# A nanobody against an archaeal Mrr domain

The target is a type IV restriction endonuclease Mrr domain-containing protein from unclassified Candidatus Bathyarchaeota, possibly just one domain of it: MSLIELTVEYFKAVGYDVRRDVELQGRWNIRWKFDLLLEDDFGLLRGVWIRNWKRTVGVNVVLMLDRASEDVGLGKPLLIANGFSISAYAYATRRGIELLTFEEILGFLRKSAMMPHRYIPE

The starting binder is a nanobody (VHH): QVQLVETGGGLVQPGGSLKLSCAASGSDGRINSVGWYRQAPGKQRELVATMSRRGRSSSEDSVKGRFTISRDNAKNTVYLQMNSLKPEDTAVYYCNALFRGSKVSLYWGQGTQVTVSS

Predicted complex (target, then binder):
């Protein structure tokens, strides 16, 4: 099971309906791609970017996610990566953007017994 | 092709009520999640309320107990009942709706003005 597939299972386990590879149109004829579109039980929609990079994700990526989410009219976006810079966390906190690491996701799945021993990290 | 049209806005006194409607046209009636948003002059658009396909809803704290989102799936229409209106509720109100077809699509209405003033 890939990291992307485990991420999908994580969001399903916390109660989201999950759609992969969604393209939404913004207000200025710009189309934004989201790796996932999440819907909770109350109809709240959240856009997700996944960046499986070896280096930390900087604030410029978080800024662009913020812009993408605002442009398509969604709130509370999420960015998933191996790690984030200090400036990325500072911006995300001010803007209400959620940053998750793959380590946090894997830790949740192991603790909840939602990840059987067949998982193979990439 | 889907179009969303909001109606029901207007001028109302503080403490008054309005019911907004958001009707979908050009579709076969497959509305999934829906939401109401508002944008006051000089402010960013903010979420007001959402509802899932199954009818469960949530609203923001600032309007909780005063605003109620509902839907009529047979008419492909979403409603926002607004009670105990305050001047700070003055804004353009927008609906959105998520549709499932060959692709997932999110549509926005053009908005309806609500003005709460003495």
């Amino acid at each position: 099971m890939s990291l992307i597939e485990l991420t999908v299972e994580y969001f399903k386990a916390v109660g989201y309906d999950v759609r992969r590879d969604v393209e939404l149109q913004g207000r200025w004829n710009i189309r934004w791609k989201f790796d996932l579109l999440l819907e909770d039980d109350f109809g709240l929609l959240r856009g997700v970017w996944i960046r499986n990079w070896k280096r930390t994700v900087g604030v410029n990526v978080v800024l662009m996610l913020d812009r993408a989410s605002e442009d398509v009219g969604l709130g509370k976006p999420l960015l998933i990566a191996n790690g984030f810079s200090i400036s990325a966390y500072a911006y995300a906190t001010r803007r209400g953007i959620e940053l998750l690491t793959f380590e946090e996701i894997l830790g949740f799945l192991r603790k909840s017994a939602m990840m059987p021993h067949r998982y193979i990290p990439e | 092709q889907v179009q969303l049209v909001e109606t029901g806005g207007g001028l109302v006194q503080p403490g008054g009520s309005l019911k907004l409607s958001c009707a979908a046209s050009g579709s076969d009636g497959r509305i999934n999640s829906v939401g109401w948003y508002r944008q006051a002059p000089g402010k960013q658009r903010e979420l007001v309320a959402t509802m899932s396909r199954r009818g469960r809803s949530s609203s923001e704290d600032s309007v909780k107990g005063r605003f109620t989102i509902s839907r009529d799936n047979a008419k492909n229409t979403v409603y926002l009942q607004m009670n105990s209106l305050k001047p700070e509720d003055t804004a353009v109100y927008y609906c959105n709706a998520l549709f499932r077809g060959s692709k997932v699509s999110l549509y926005w209405g053009q908005g309806t003005q609500v003005t709460v003033s003495s």

The site centers on the target's D41–F42 loop and neighboring strands. The binder's CDR2 hydrogen-bonds to the loop's backbone and surrounds F42, while CDR3 reaches from the target's D17 and R19 to its leucines L24, L37, L45 and L74.

Numbering is sequential along each chain, not an antibody scheme. All structures and binding outcomes here are computed, and none is measured. Each design is compared with the template, the best design up to that point.

## The target's F42 loop and nearby leucines

What S58F/N96S/L106M does, basically, is reduce predicted binding. The binder's F58 meets target F42 as the serine did, and position 96 still makes no lasting contact. M106 keeps target L24 but trades L74 for L45. The framework gains hydrogen bonds to the target backbone at E70 and G73, while binder S33 loses touch with target E39. These mixed changes single out no mutation as the cause.

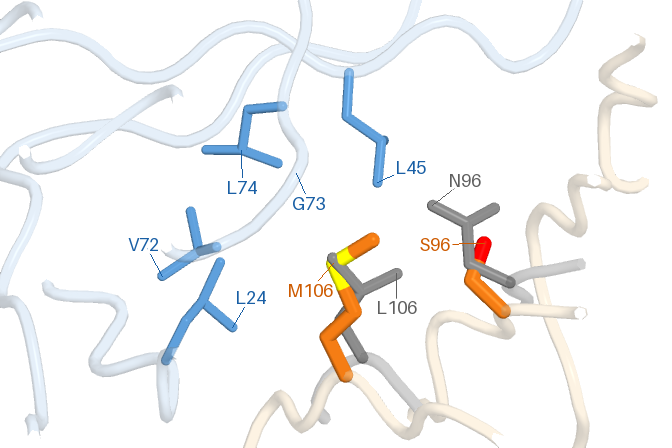
L106M and N96S near target L24, L45 and L74, with old side chains gray, new ones orange and target residues blue. Dashes in these pictures mark polar contacts in a single prediction; the text follows the consensus of the predictions, so the two can differ.

With S33Y/T50F/M51V/S52Y introduced, predicted affinity falls steeply, and the binder cannot be placed reliably. In the template, S33 rests against target E39 and G43, while T50, M51 and S52 hydrogen-bond to the target backbone at D41 and F42. Aromatic rings may be too bulky for such a close approach.

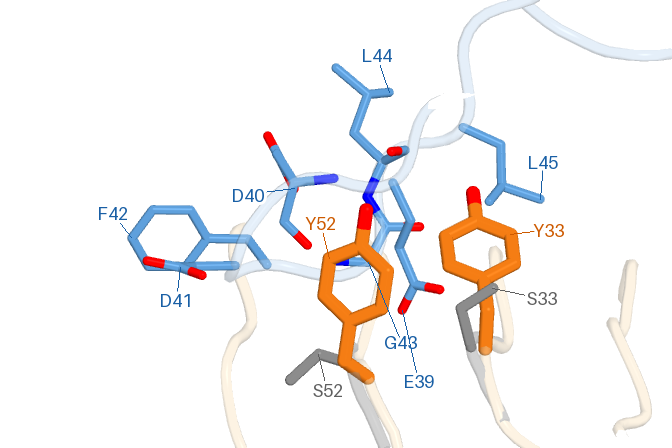
S52Y and S33Y beside target E39 through L45, with the variant laid onto the template's pose.

Note that S33R/S57P/S58Y/N96R is expected to weaken the complex greatly. No dependable binding geometry emerges. The binder's S33 and S58, which lay against target G43 and F42 respectively, both become much larger, and proline restricts the CDR2 backbone. Crowding or distortion is plausible, but the mutations cannot be separated.

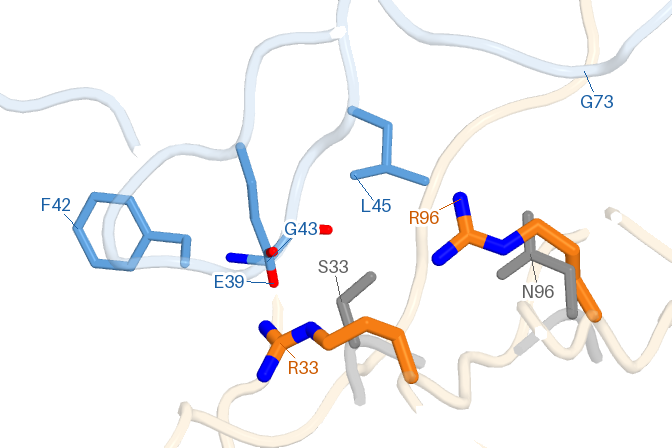
S33R and N96R with target E39, F42, G43 and L45.

As for S57T, it is predicted to make the binder hold the target more loosely. Serine and threonine both only graze target F42, though the binder's S33 loses its contact with target E39. The added branch might disturb CDR2's shape, since the local contacts explain little.

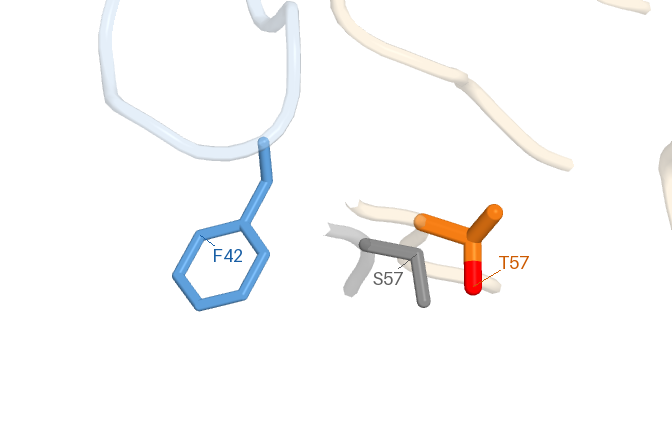
S57T next to target F42.

Modeling suggests that, with S52N, the binder gains affinity. Asparagine keeps the hydrogen bond to the backbone of target D41 and leans on D41 itself, where serine leaned on F42. Binder N32 also gains a hydrogen bond to target E39. A slightly longer, neutral polar side chain seems to fit this acidic loop well. S52N joins the template.

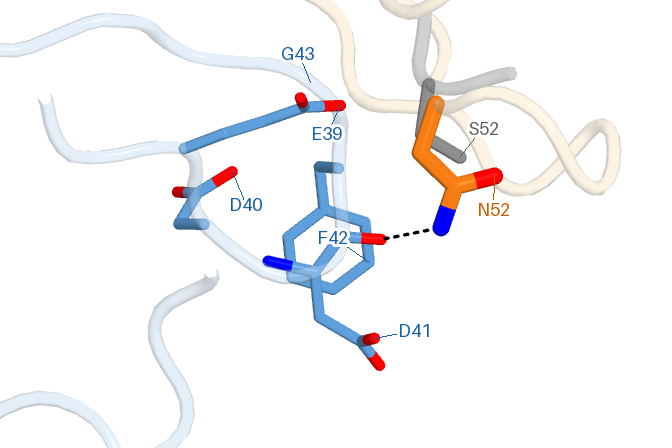
S52N against target D41 and F42, with E39 nearby.

The predicted grip of the N52D/R56Q/V104A variant loosens sharply, leaving its placement uncertain. The binder's R56 formed a salt bridge with target D41, which glutamine cannot do, and D52 puts a negative charge where N52 touched that same aspartate. Both changes plausibly work against an acidic loop. Alanine at 104 also offers less surface to target R19 than valine did.

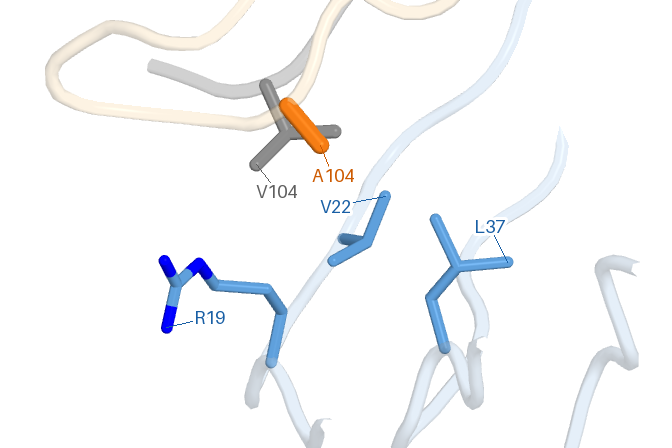
V104A near target R19, V22 and L37, with the variant superimposed on the template's pose.

What T50K/S58R/L98R does is cut predicted binding drastically, with no trustworthy complex to inspect. In the template, T50 hydrogen-bonds to the backbone of target F42, S58 lies against that residue, and L98 nestles against target L37 and L45. Long, charged side chains probably suit these snug or greasy spots poorly, even with acidic residues nearby.

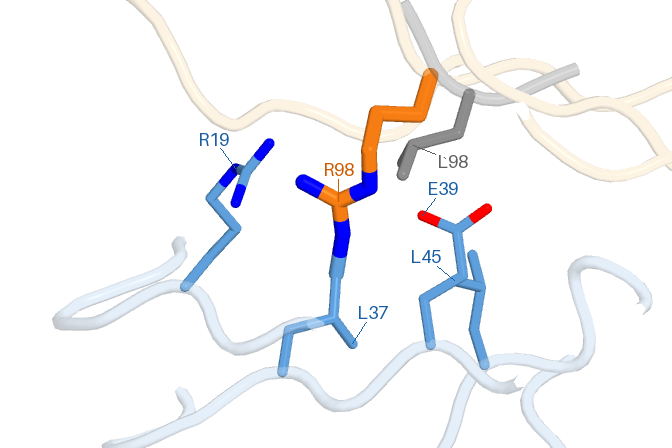
L98R among target R19, L37, E39 and L45.

With N52R/R56H/L98M introduced, computed affinity drops a long way, and the model finds no convincing arrangement. The binder's positive charge moves from 56, where it paired with target D41, to 52, where arginine may not fit against the backbone. Methionine keeps 98 hydrophobic but changes the shape presented to target L37 and L45, and its own effect is unknown.

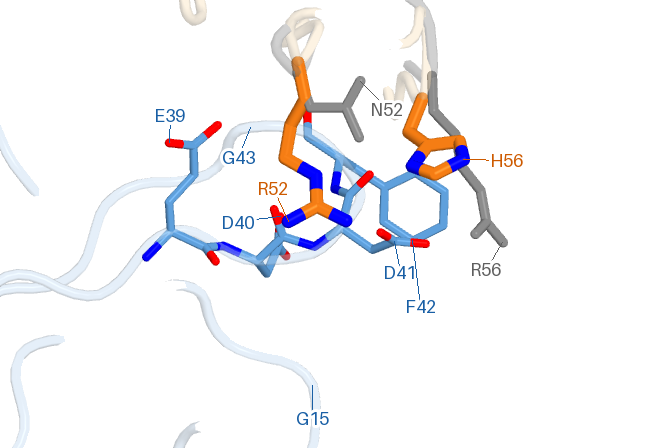
N52R and R56H around target D41 and F42, with the variant overlaid on the template's pose.

## The target's charged residues and the binder's three loops

N32H/R100V/S105E is expected to strengthen the complex. The binder's R100 formed salt bridges with target D17 and E39 but also pressed against target R19, another positive charge. Valine gives up those bridges and only brushes R19. Binder H32 hydrogen-bonds to R19, where N32 bonded to E39, and binder V104 regains contact with target V22. E105 has no stable partner in this model. Relief of charge repulsion may outweigh the lost bridges, though no mutation is tested alone. All three enter the template.

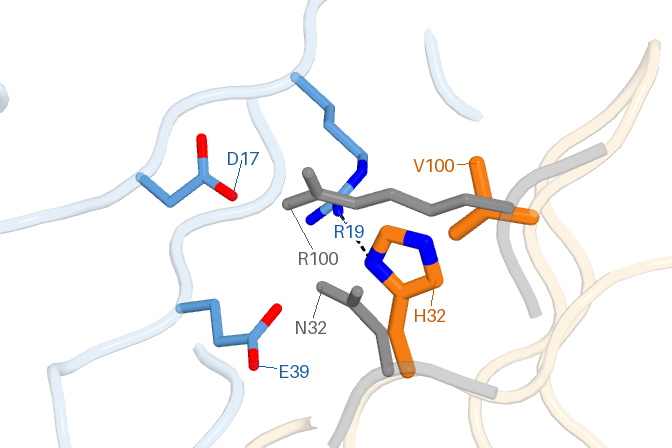
R100V and N32H facing target D17, R19 and E39.

In the case of K103R, the binder is predicted to hold the target about as tightly as the template does. Either side chain leaves a positive charge near target R31, so the chemistry changes little. Binder N52 picks up contact with target F42 without evident benefit, and the template keeps K103.

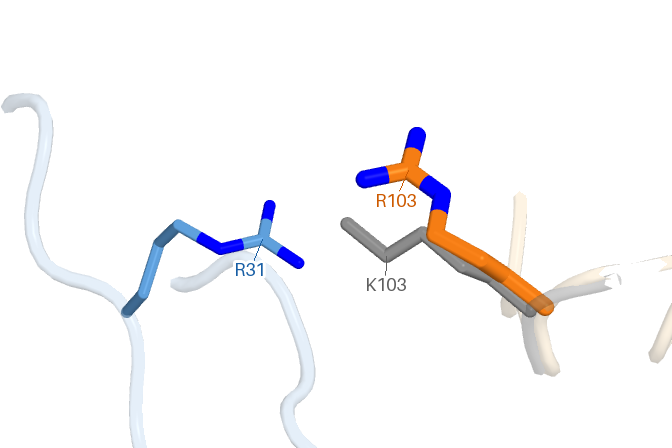
K103R near target R31.

Modeling suggests that, with H32Y/S33Y/T50D/N52L, the binder loses much of its affinity and has no well-defined position on the target. The mutations replace H32, which bonded to target R19, and enlarge S33 beside target E39 and G43. They also alter T50 and N52, both bonded to the target loop's backbone. D50 brings negative charge toward an acidic region and leucine's side chain cannot hydrogen-bond, so several causes are plausible.

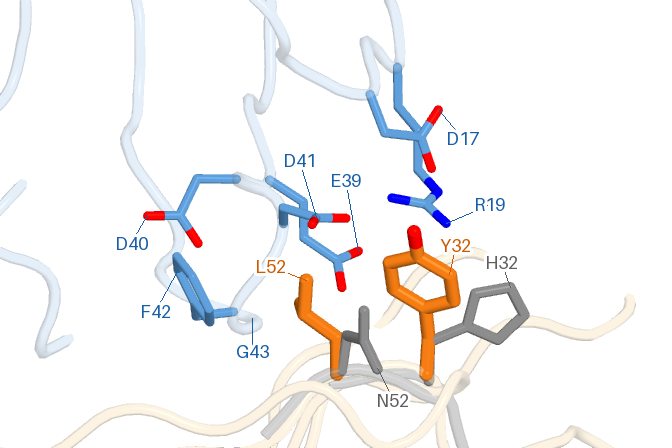
H32Y and N52L near target R19, E39 and D41, with the variant placed in the template's pose.

The modeled grip of the D28V/V34A/N52S/V100I variant neither tightens nor loosens appreciably. Binder positions 28 and 34 stay off the target. S52 keeps the bond to target D41 and adds a backbone hydrogen bond with F42, while I100 meets target R19 more fully. Binder H32 switches from R19 to target E39, which S33 now also bonds, but contacts with target G43 and L37 lapse. Gains and losses may cancel, and the template is unchanged.

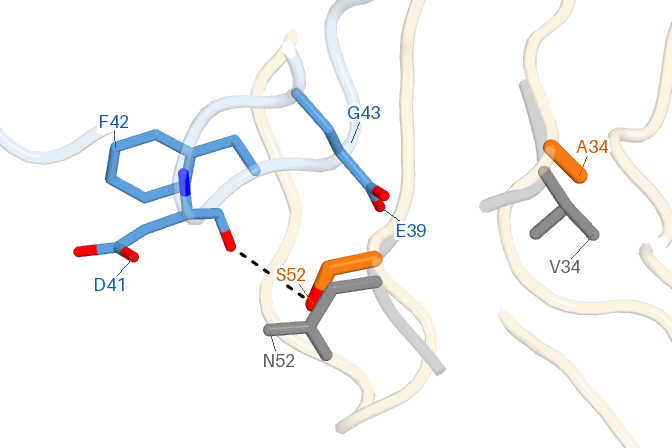
N52S and V34A with target E39, D41, F42 and G43.

What R30G/S57T/K103R does is lower predicted binding. Binder position 30 has no persistent contact either way, T57 still skims target F42, and R103 remains near target R31. Binder H32 gains a bond to target E39 and N52 touches F42, but S33 and L98 lose target G43 and L37 respectively. S57T is the likeliest cause, since it was unfavorable alone whereas K103R made little difference, although glycine could also loosen CDR1.

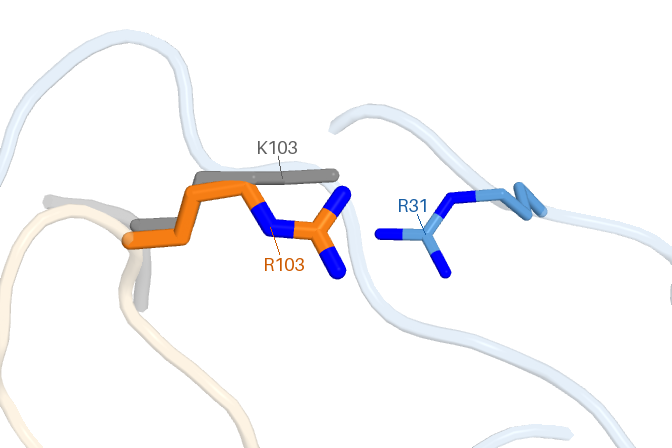
K103R alongside target R31.

With V34A/S58N/S102D/K103R introduced, predicted affinity rises. The binder's N58 lies against target F42 as serine did, R103 stays near target R31, and positions 34 and 102 make no regular contact. Binder H32 now bonds to target E39 as well as R19, and V100 settles against R19. Meanwhile binder V104 leaves R19 and S33 leaves target G43.

Binder E105 forms a salt bridge with R31 in this model, and D102 might further offset the local positive charge. K103R alone changed little and V34A appeared in a neutral design, which points tentatively to S58N, S102D or the combination. All four are carried forward.

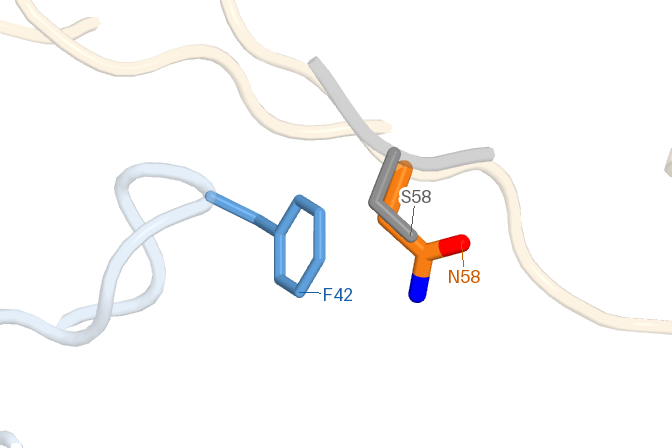
S58N beside target F42.

## The CDR2 backbone and its neighbors

Note that M51H/N58L/L106M is expected to weaken the complex severely. The binder's M51 made a backbone-to-backbone hydrogen bond with target F42, whereas H51 hardly reaches it. L58 still touches F42, and M106 rests on target L24 and V72, which leucine only skirted. The lost bond is a plausible cause, since a side chain can reposition its own backbone, but the other mutations may contribute.

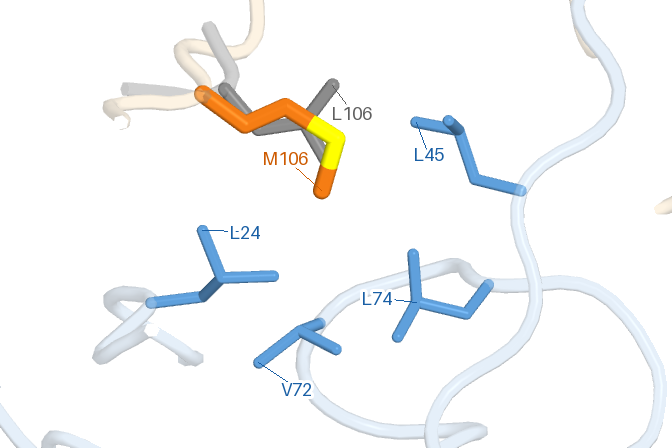
L106M among target L24, L45, V72 and L74.

As for S33Q/M51V/N52V, the binder is predicted to bind far more loosely, and in a shifted pose. Its Q33 bonds to the target backbone at L45 and G73, where serine bonded to E39. Binder V52 touches target F42, G43 and L44 instead of bonding to D41. Positions 50 and 51 lose their bonds to F42, and H32 leaves target R19. New contacts, including a salt bridge from binder R45 to target D71, apparently cannot replace this network.

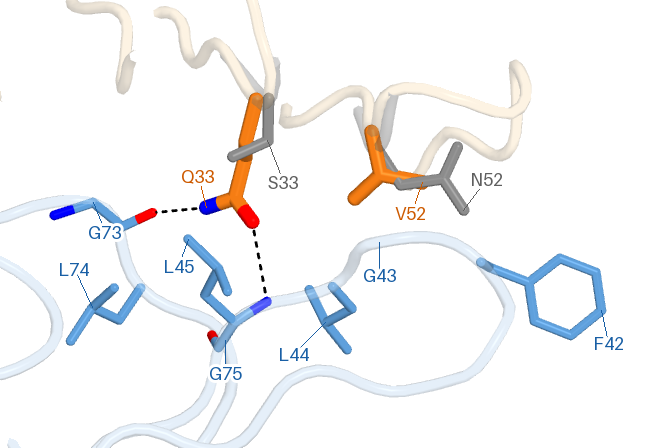
N52V and S33Q near target F42 through L45 and G73, with the template laid onto the variant's pose.

## What this target wants

The best design carries N32H/V34A/S52N/S58N/R100V/S102D/K103R/S105E. It is predicted to bind far better than the start, with a confidently modeled interface: QVQLVETGGGLVQPGGSLKLSCAASGSDGRIHSAGWYRQAPGKQRELVATMNRRGRSNSEDSVKGRFTISRDNAKNTVYLQMNSLKPEDTAVYYCNALFVGDRVELYWGQGTQVTVSS

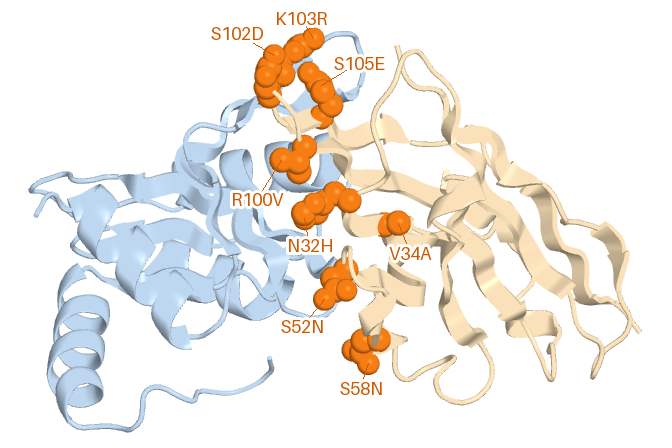
The final complex, with the target pale blue, the binder pale orange and side chains that differ from the start as orange spheres.

The predictions favor a CDR2 that follows the backbone of target D41 and F42. That means T50, M51 and a small, neutral polar residue at 52, preferably asparagine, with R56 pairing with D41. Serine is preferred over threonine at 57, and serine or asparagine suits 58. In CDR1, H32 and a compact S33 supply hydrogen bonds to the target's R19 and E39 patch.

Elsewhere, the favored binder offers hydrophobic side chains: L98 against target L37 and L45, V100 or perhaps isoleucine against R19, and V104 against V22. Its E105 pairs with target R31, and framework W108 bonds to the backbone of target V72.

The predictions discourage enlarging binder positions 33 and 50, putting charged or hydrophobic residues at 52, replacing M51 or R56, and placing charge at 98. These warnings come from combined mutations, so they are firmer about the region than about any one residue.